# Mutations in a nanobody designed against an archaeal ArnR1-like protein

The starting design was a 124-residue nanobody (VHH) modelled against an archaeal ArnR1-like winged helix-turn-helix domain-containing protein, possibly a single domain of it. All structures and binding effects were computed rather than measured.

Target sequence: MSEPSFSVDASVLIGEGGVKLLIALRMGATTIEEVARLSGLNERVARAKFNTLQELGLVKEKEGRITLSSKGKTILEEVILECLRT

Starting design: QVQLQESGGGLVQAGGSLRLSCAASGRTIEYYNVGWFRQAPGKEREFVAAISALTGRTYDADSVKGRFAISRDNAKNTVYLQMNSLKPEDTAVYYCAAILFFNNPTREEKYRYWGQGTQVTVSS

This is the structural model for those sequences.
Amino acid sequence: MSEPSFSVDASVLIGEGGVKLLIALRMGATTIEEVARLSGLNERVARAKFNTLQELGLVKEKEGRITLSSKGKTILEEVILECLRT
Amino acid sequence: QVQLQESGGGLVQAGGSLRLSCAASGRTIEYYNVGWFRQAPGKEREFVAAISALTGRTYDADSVKGRFAISRDNAKNTVYLQMNSLKPEDTAVYYCAAILFFNNPTREEKYRYWGQGTQVTVSS
């Protein structure tokens, strides 16, 4: 089948890298530098994914500190449960 | 585990309408993209429509654009496919499927949870 051109929305662009970013925040990271290091992303990519996650309401930033939002914590729990399912 | 059950299929004359339901249980479907796929006898399963979990954006295959509309009701943990202006070539088994929000909702191979299917038959 010839590939159709579906442009995808921002939530799809998060990908596994964005999930790793959420995990880094759960583990205590509070800066883009820390998140990038822990998630294996370069800082530019980490910032871009963070911005997307922020637009979706999953993360927040105040005075240079970044954290999971309440919604972000809930979604991450669902993702973790899916990863542990056998 | 997410369990999916389709309903609403049946026999309808060309030009008619049906509404399919995809009821989810086990966990909330709120954070899952949901897609509808269909398979006619002797053909490969094909994408029909999908709705994104976080943004609510909908996707439609060209063959159903303007005729089918997907929607979601998180309070009822259910996704719907409204099918209007039905044609005999829409005859197929229709499946709903779900995958976590960060996956492309139009790619069949990414979907983890599948319903058992509901038959739609459109007579001329």

Residues are numbered sequentially along each chain, without an antibody numbering scheme. The binder's CDR1 and CDR3 lay along a target helix bearing hydrophobic Ile75 and Val79 and acidic Glu78 and Glu82. CDR2 hydrogen-bonded to the target's Ser7, Asp9 and Ser11, while the binder's framework Phe47 rested on target Phe6. Each trial modified the current lead, the best design up to that point.

## Trial 1: Y113R

The binder's CDR3 Tyr113 packed against and hydrogen-bonded to target Glu82 and Arg85. With Y113R, the predicted hold on the target tightened, and the variant became the current lead. Arg113 formed a salt bridge with Glu82, while neighbouring Arg112 lost its own, and binder Phe101 reached target Leu58. The new pairing may have outweighed repulsion from Arg85.

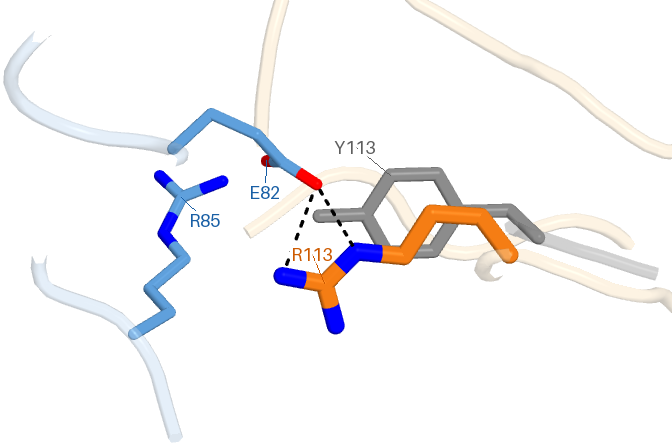
Y113R beside target Glu82 and Arg85, with the old side chain gray, the new one orange and target residues blue. The close-ups each come from a single predicted structure, whose polar contacts are dashed; the text follows the consensus of the predictions, so the two can differ.

## Trial 2: Y31R, L100I and R113Q

In the binder, Tyr31 (CDR1) lay on target Thr74 and Ile75, Leu100 (CDR3) on Val79 and Glu82, and Arg113 paired with Glu82. The variant was predicted to be a far worse binder than the current lead. No reliable pose emerged. Altered packing and a lost charge pair were plausible causes but could not be separated.

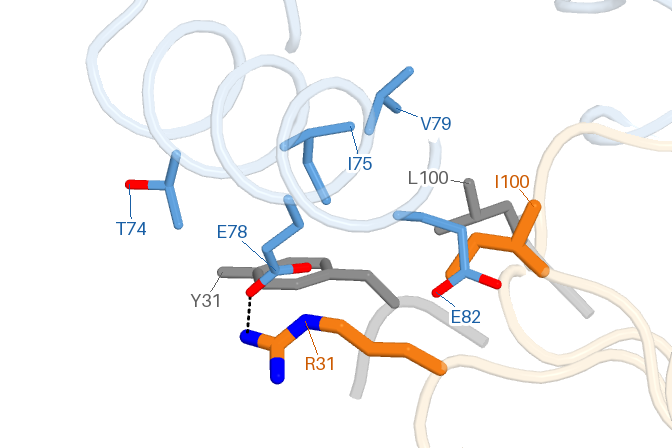
Y31R and L100I with target Thr74, Ile75, Glu78, Val79 and Glu82.

## Trial 3: R27K, T55R and R57V

The binder's CDR1 Arg27 paired with target Glu78, while in CDR2 Thr55 hydrogen-bonded to Asp9 and Arg57 to Ser7. All told, the variant was expected to bind much more weakly. Its position on the target was uncertain. Lysine's shorter reach or crowding by Arg55 might have contributed.

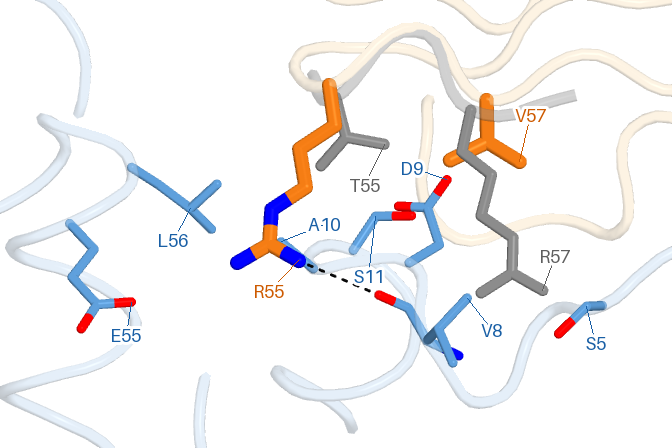
T55R and R57V near target Val8, Asp9, Ala10 and Ser11.

## Trial 4: Y59S, F101P and F102N

Binder Tyr59 (CDR2) contacted target Phe6 and Asp9. In CDR3, Phe101 touched Ser11, Leu58 and Ile75, and Phe102 covered Gly15, Val19 and Val79. Relative to the current lead, predicted binding deteriorated sharply, leaving no dependable pose. Removing three aromatic rings probably sacrificed much hydrophobic burial, and proline also lacks a backbone hydrogen-bond donor.

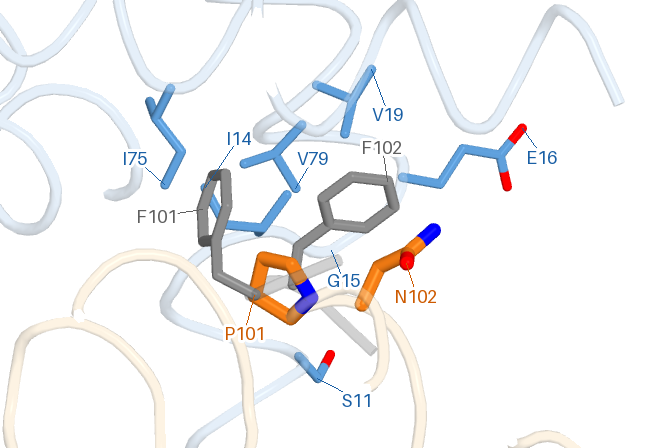
F101P and F102N with target Ser11, Gly15, Val19, Ile75 and Val79.

## Trial 5: L54R

The binder's CDR2 Leu54 nestled against target Ser11 and Leu56. The L54R form performed far worse in the predictions than the current lead and could not be placed reliably. A long, charged side chain probably suited this largely nonpolar site poorly.

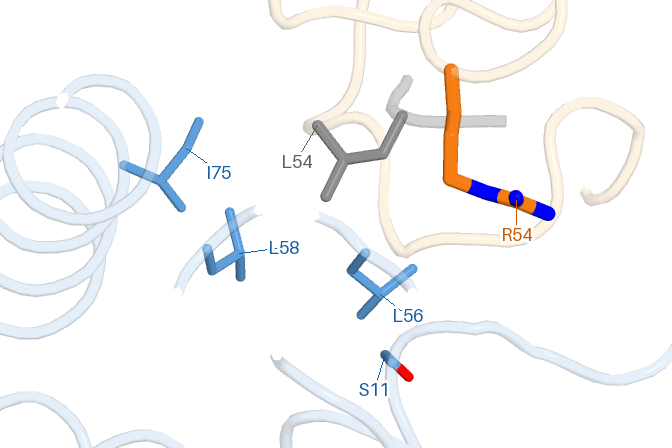
L54R among target Ser11, Leu56, Leu58 and Ile75.

## Trial 6: Y31F, L100K and N104T

Binder Tyr31 rested on target Thr74 and Ile75, Leu100 on Val79 and Glu82, and CDR3 Asn104 grazed Val8 and Val12. Together, the mutations amounted to a large loss for predicted binding. No clear pose was found. Placing lysine's charge against Val79 was a plausible cause, though not an isolated one.

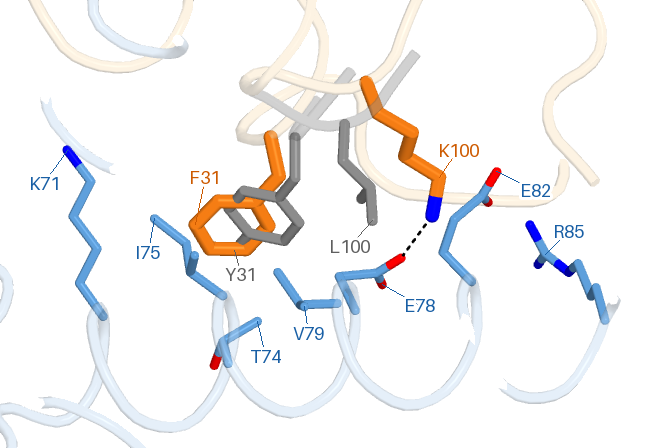
Y31F and L100K near target Thr74, Ile75, Val79 and Glu82.

## Trial 7: Y32V, S52A and R113A

The binder's CDR1 Tyr32 hydrogen-bonded to target Glu78 and Glu82, CDR2 Ser52 did so to Asp9 and Ser11, and Arg113 paired with Glu82. With these mutations, the modelled hold loosened greatly, and the pose became uncertain. All three replacements were nonpolar, which probably deprived the target's acidic groups of partners.

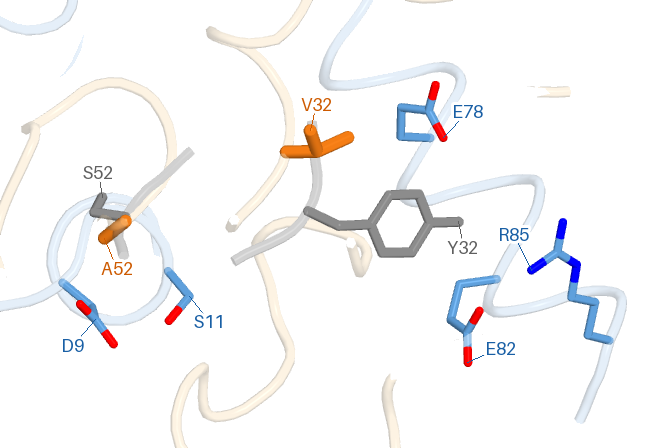
Y32V and S52A with target Asp9, Ser11, Glu78 and Glu82.

## Trial 8: P105A

The binder's CDR3 Pro105 only brushed target Val12. The P105A variant was a worse predicted binder than the current lead. Ala105 made no lasting contact. Binder Phe101 gained target Ile14, but Leu54 lost Ser11 and Tyr59 lost its hydrogen bond to the Asp9 backbone. These indirect changes suggested that proline helped shape the loop.

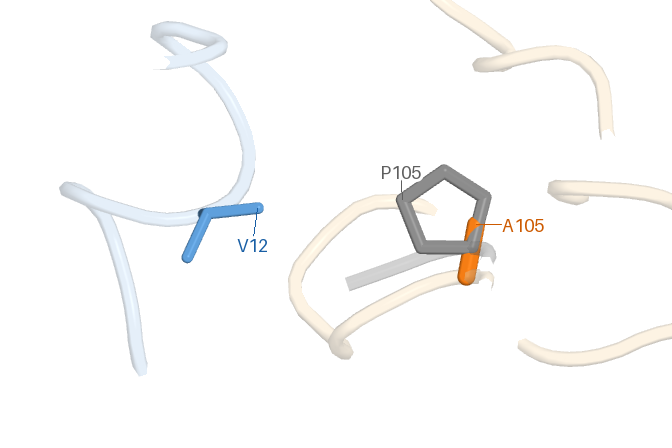
P105A beside target Val12.

## Trial 9: I29L, L54I and T55G

Binder Ile29 (CDR1) had no consistent target contact, Leu54 touched Ser11 and Leu56, and Thr55 hydrogen-bonded to Asp9. Overall, the variant was computed to bind far more weakly. It lacked a trustworthy pose. Different branching at position 54 or glycine's flexibility could have disturbed CDR2.

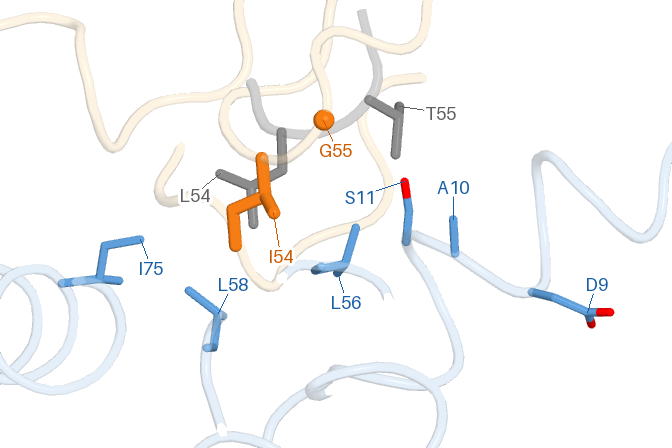
L54I and T55G near target Asp9, Ser11 and Leu56.

## Trial 10: L100R

Binder Leu100 sat against target Val79 and Glu82. With L100R, predicted binding deteriorated steeply, and no reliable pose remained. Despite the nearby glutamate, this site appeared to need a closely fitting hydrophobic side chain, consistent with the earlier variants carrying isoleucine or lysine here.

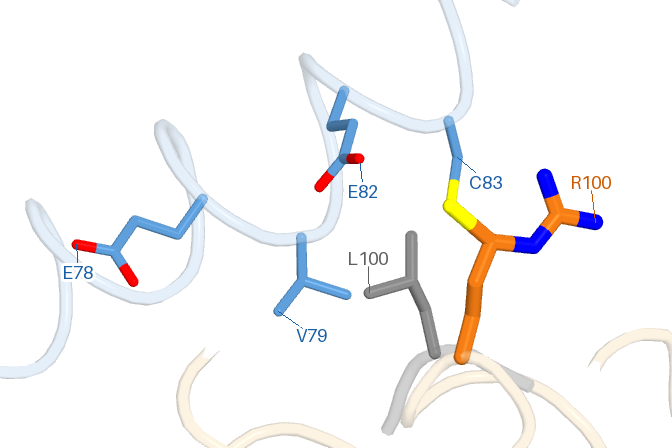
L100R with target Glu78, Val79, Glu82 and Cys83.

## Trial 11: R27A

Binder Arg27 formed a salt bridge with target Glu78. The R27A form fared much worse than the current lead in the modelling. Ala27 scarcely reached Glu78, binder Tyr32 lost its packing on Glu78 and hydrogen bond to Glu82, and Thr55 no longer packed on Asp9. The salt bridge probably helped position CDR1.

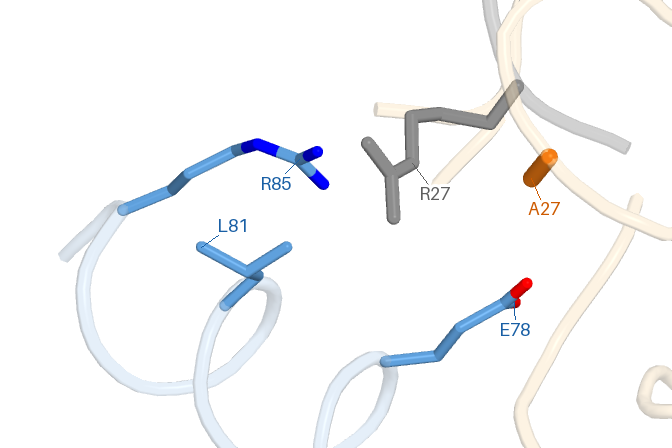
R27A near target Glu78, Leu81 and Arg85.

## Trial 12: Y32R

Binder Tyr32 hydrogen-bonded to target Glu78 and Glu82 and packed against the former. Y32R proved a gain for predicted binding and was carried forward. Arg32 formed salt bridges with both glutamates. These lie about one helical turn apart, and a positive guanidinium group probably complemented them better than a neutral hydroxyl.

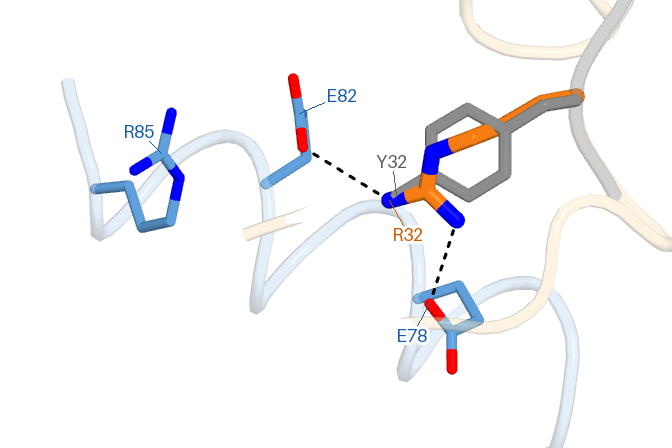
Y32R with target Glu78, Glu82 and Arg85.

## Trial 13: L54I, R57S and R113Y

Binder Leu54 now touched target Ser11, Leu56 and Ile75, Arg57 contacted Ser7 and Asp9, and Arg113 paired with Glu82. With these mutations, the predicted hold slackened markedly. Ile54 kept only Leu56, Ser57 had no steady contact, and Tyr113 hydrogen-bonded to and packed on Glu82. Binder Tyr59 gained contacts with target Asp9, but Ser52 lost its bond to Ser11. Poorer CDR2 packing was a plausible cause, although no mutation was isolated.

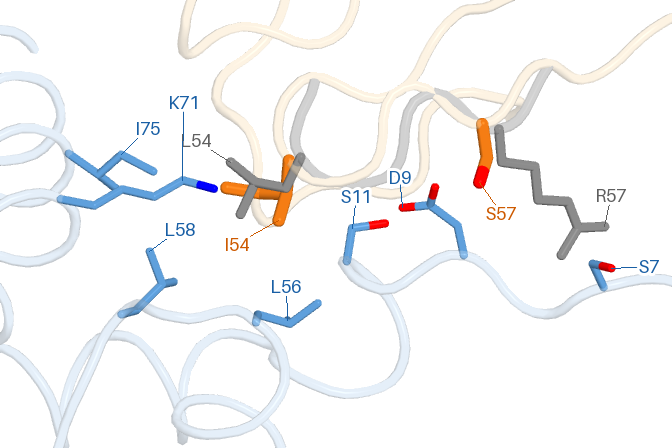
L54I and R57S near target Ser7, Asp9, Ser11, Leu56 and Ile75.

## Trial 14: F101W, N103K and T106V

In the binder's CDR3, Phe101 touched target Ser11, Leu58 and Ile75, Asn103 grazed Val12, and Thr106 lay on Phe6. The variant was a better predicted binder than the current lead and replaced it. Trp101 packed among Ile14, Val19, Leu22, Ile75 and Val79 and hydrogen-bonded to the Ile75 backbone. Lys103 paired with Glu16 and bonded to Ser11 through its backbone, while Val106 stayed on Phe6. Fuller hydrophobic burial and the added salt bridge probably outweighed the contacts that binder Ser52 and Leu54 gave up.

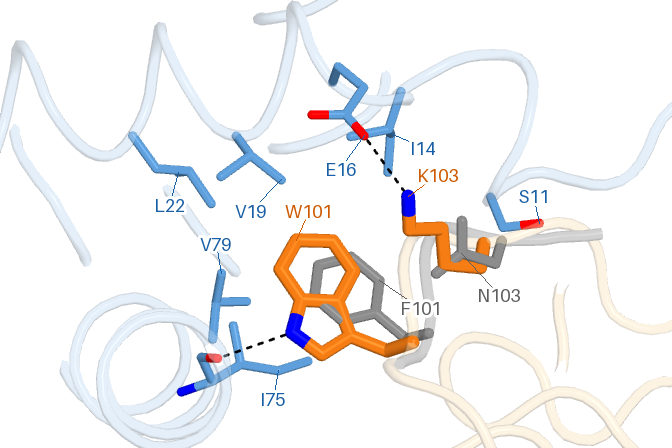
F101W and N103K with target Ile14, Glu16, Val19, Leu22, Ile75 and Val79.

## Trial 15: R57N, I99V and R113Y

Binder Arg57 hydrogen-bonded to target Ser7, CDR3 Ile99 had no regular contact, and Arg113 paired with Glu82. On balance, the variant was predicted to bind more strongly, and it became the current lead. Neither Asn57 nor Val99 engaged the target steadily, Tyr113 packed on and hydrogen-bonded to Glu82, and binder Phe102 gained Gly15. The contacts did not clearly explain the gain. With Arg32 already serving Glu82, a charge at position 113 may have become dispensable.

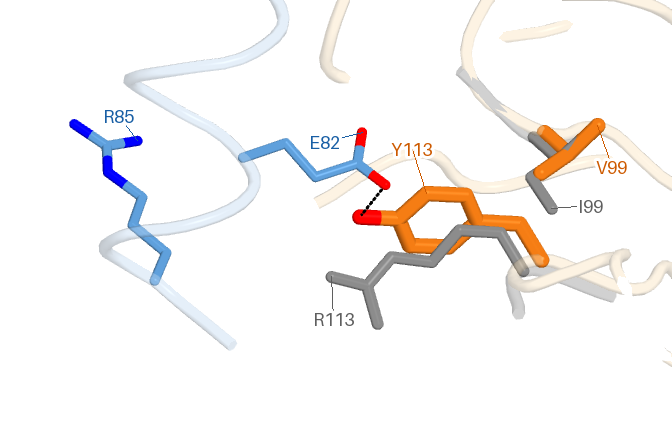
R113Y and I99V, shown with target Glu82 and Arg85.

## Trial 16: W101F

Binder Trp101 sat among target Ile14, Val19, Leu22, Ile75 and Val79. With W101F, predicted binding deteriorated relative to the current lead. Phe101 retained only Ile75 and Val79 and lost the hydrogen bond to the Ile75 backbone. This single mutation supported a contribution from tryptophan itself, probably through its larger ring and its NH group.

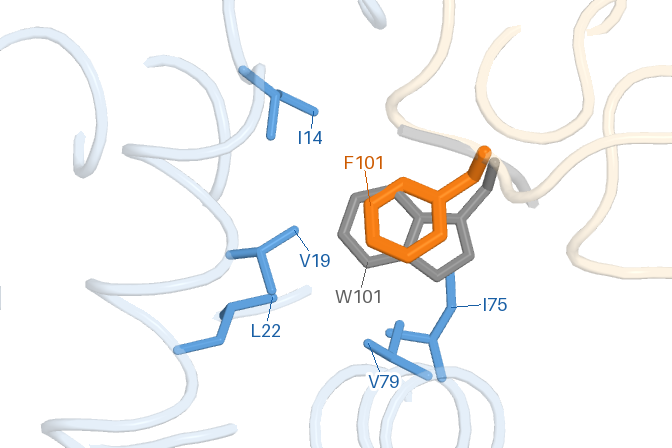
W101F among target Ile14, Val19, Leu22, Ile75 and Val79.

## The final design

The best design came from trial 15. It carried Y32R, R57N, I99V, F101W, N103K and T106V, with position 113 restored to tyrosine. Its interface was modelled with confidence, and its predicted binding was far better than that of the starting design.

Final sequence: QVQLQESGGGLVQAGGSLRLSCAASGRTIEYRNVGWFRQAPGKEREFVAAISALTGNTYDADSVKGRFAISRDNAKNTVYLQMNSLKPEDTAVYYCAAVLWFKNPVREEKYRYWGQGTQVTVSS

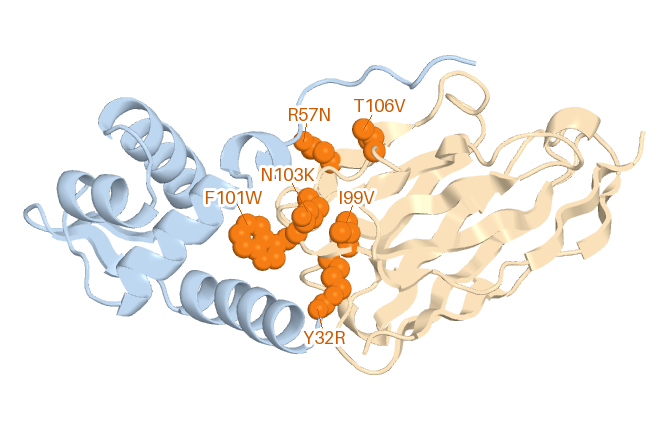
The final complex, with the target pale blue, the binder pale orange and side chains differing from the start as orange spheres.

## What the target wants from a binder

The predictions favored a hydrophobic centre bordered by positive charges facing target glutamates. Binder Trp101 filled the site around target Ile14, Val19, Leu22, Ile75 and Val79, flanked by Leu100 and Phe102. Binder Arg27 paired with Glu78, and Arg32 with both Glu78 and Glu82. Lys103 reached Glu16, although its contribution was not isolated. Position 113 accepted arginine or tyrosine, depending on the accompanying mutations.

Elsewhere, the favored design kept binder Leu54 on target Leu56, Ser52 and Tyr59 hydrogen-bonded to Asp9, and Phe47, Tyr59 and Val106 around Phe6. The predictions argued against arginine at the binder's packing positions 54 and 100, a smaller ring at 101, and alanine in place of Arg27 or Pro105.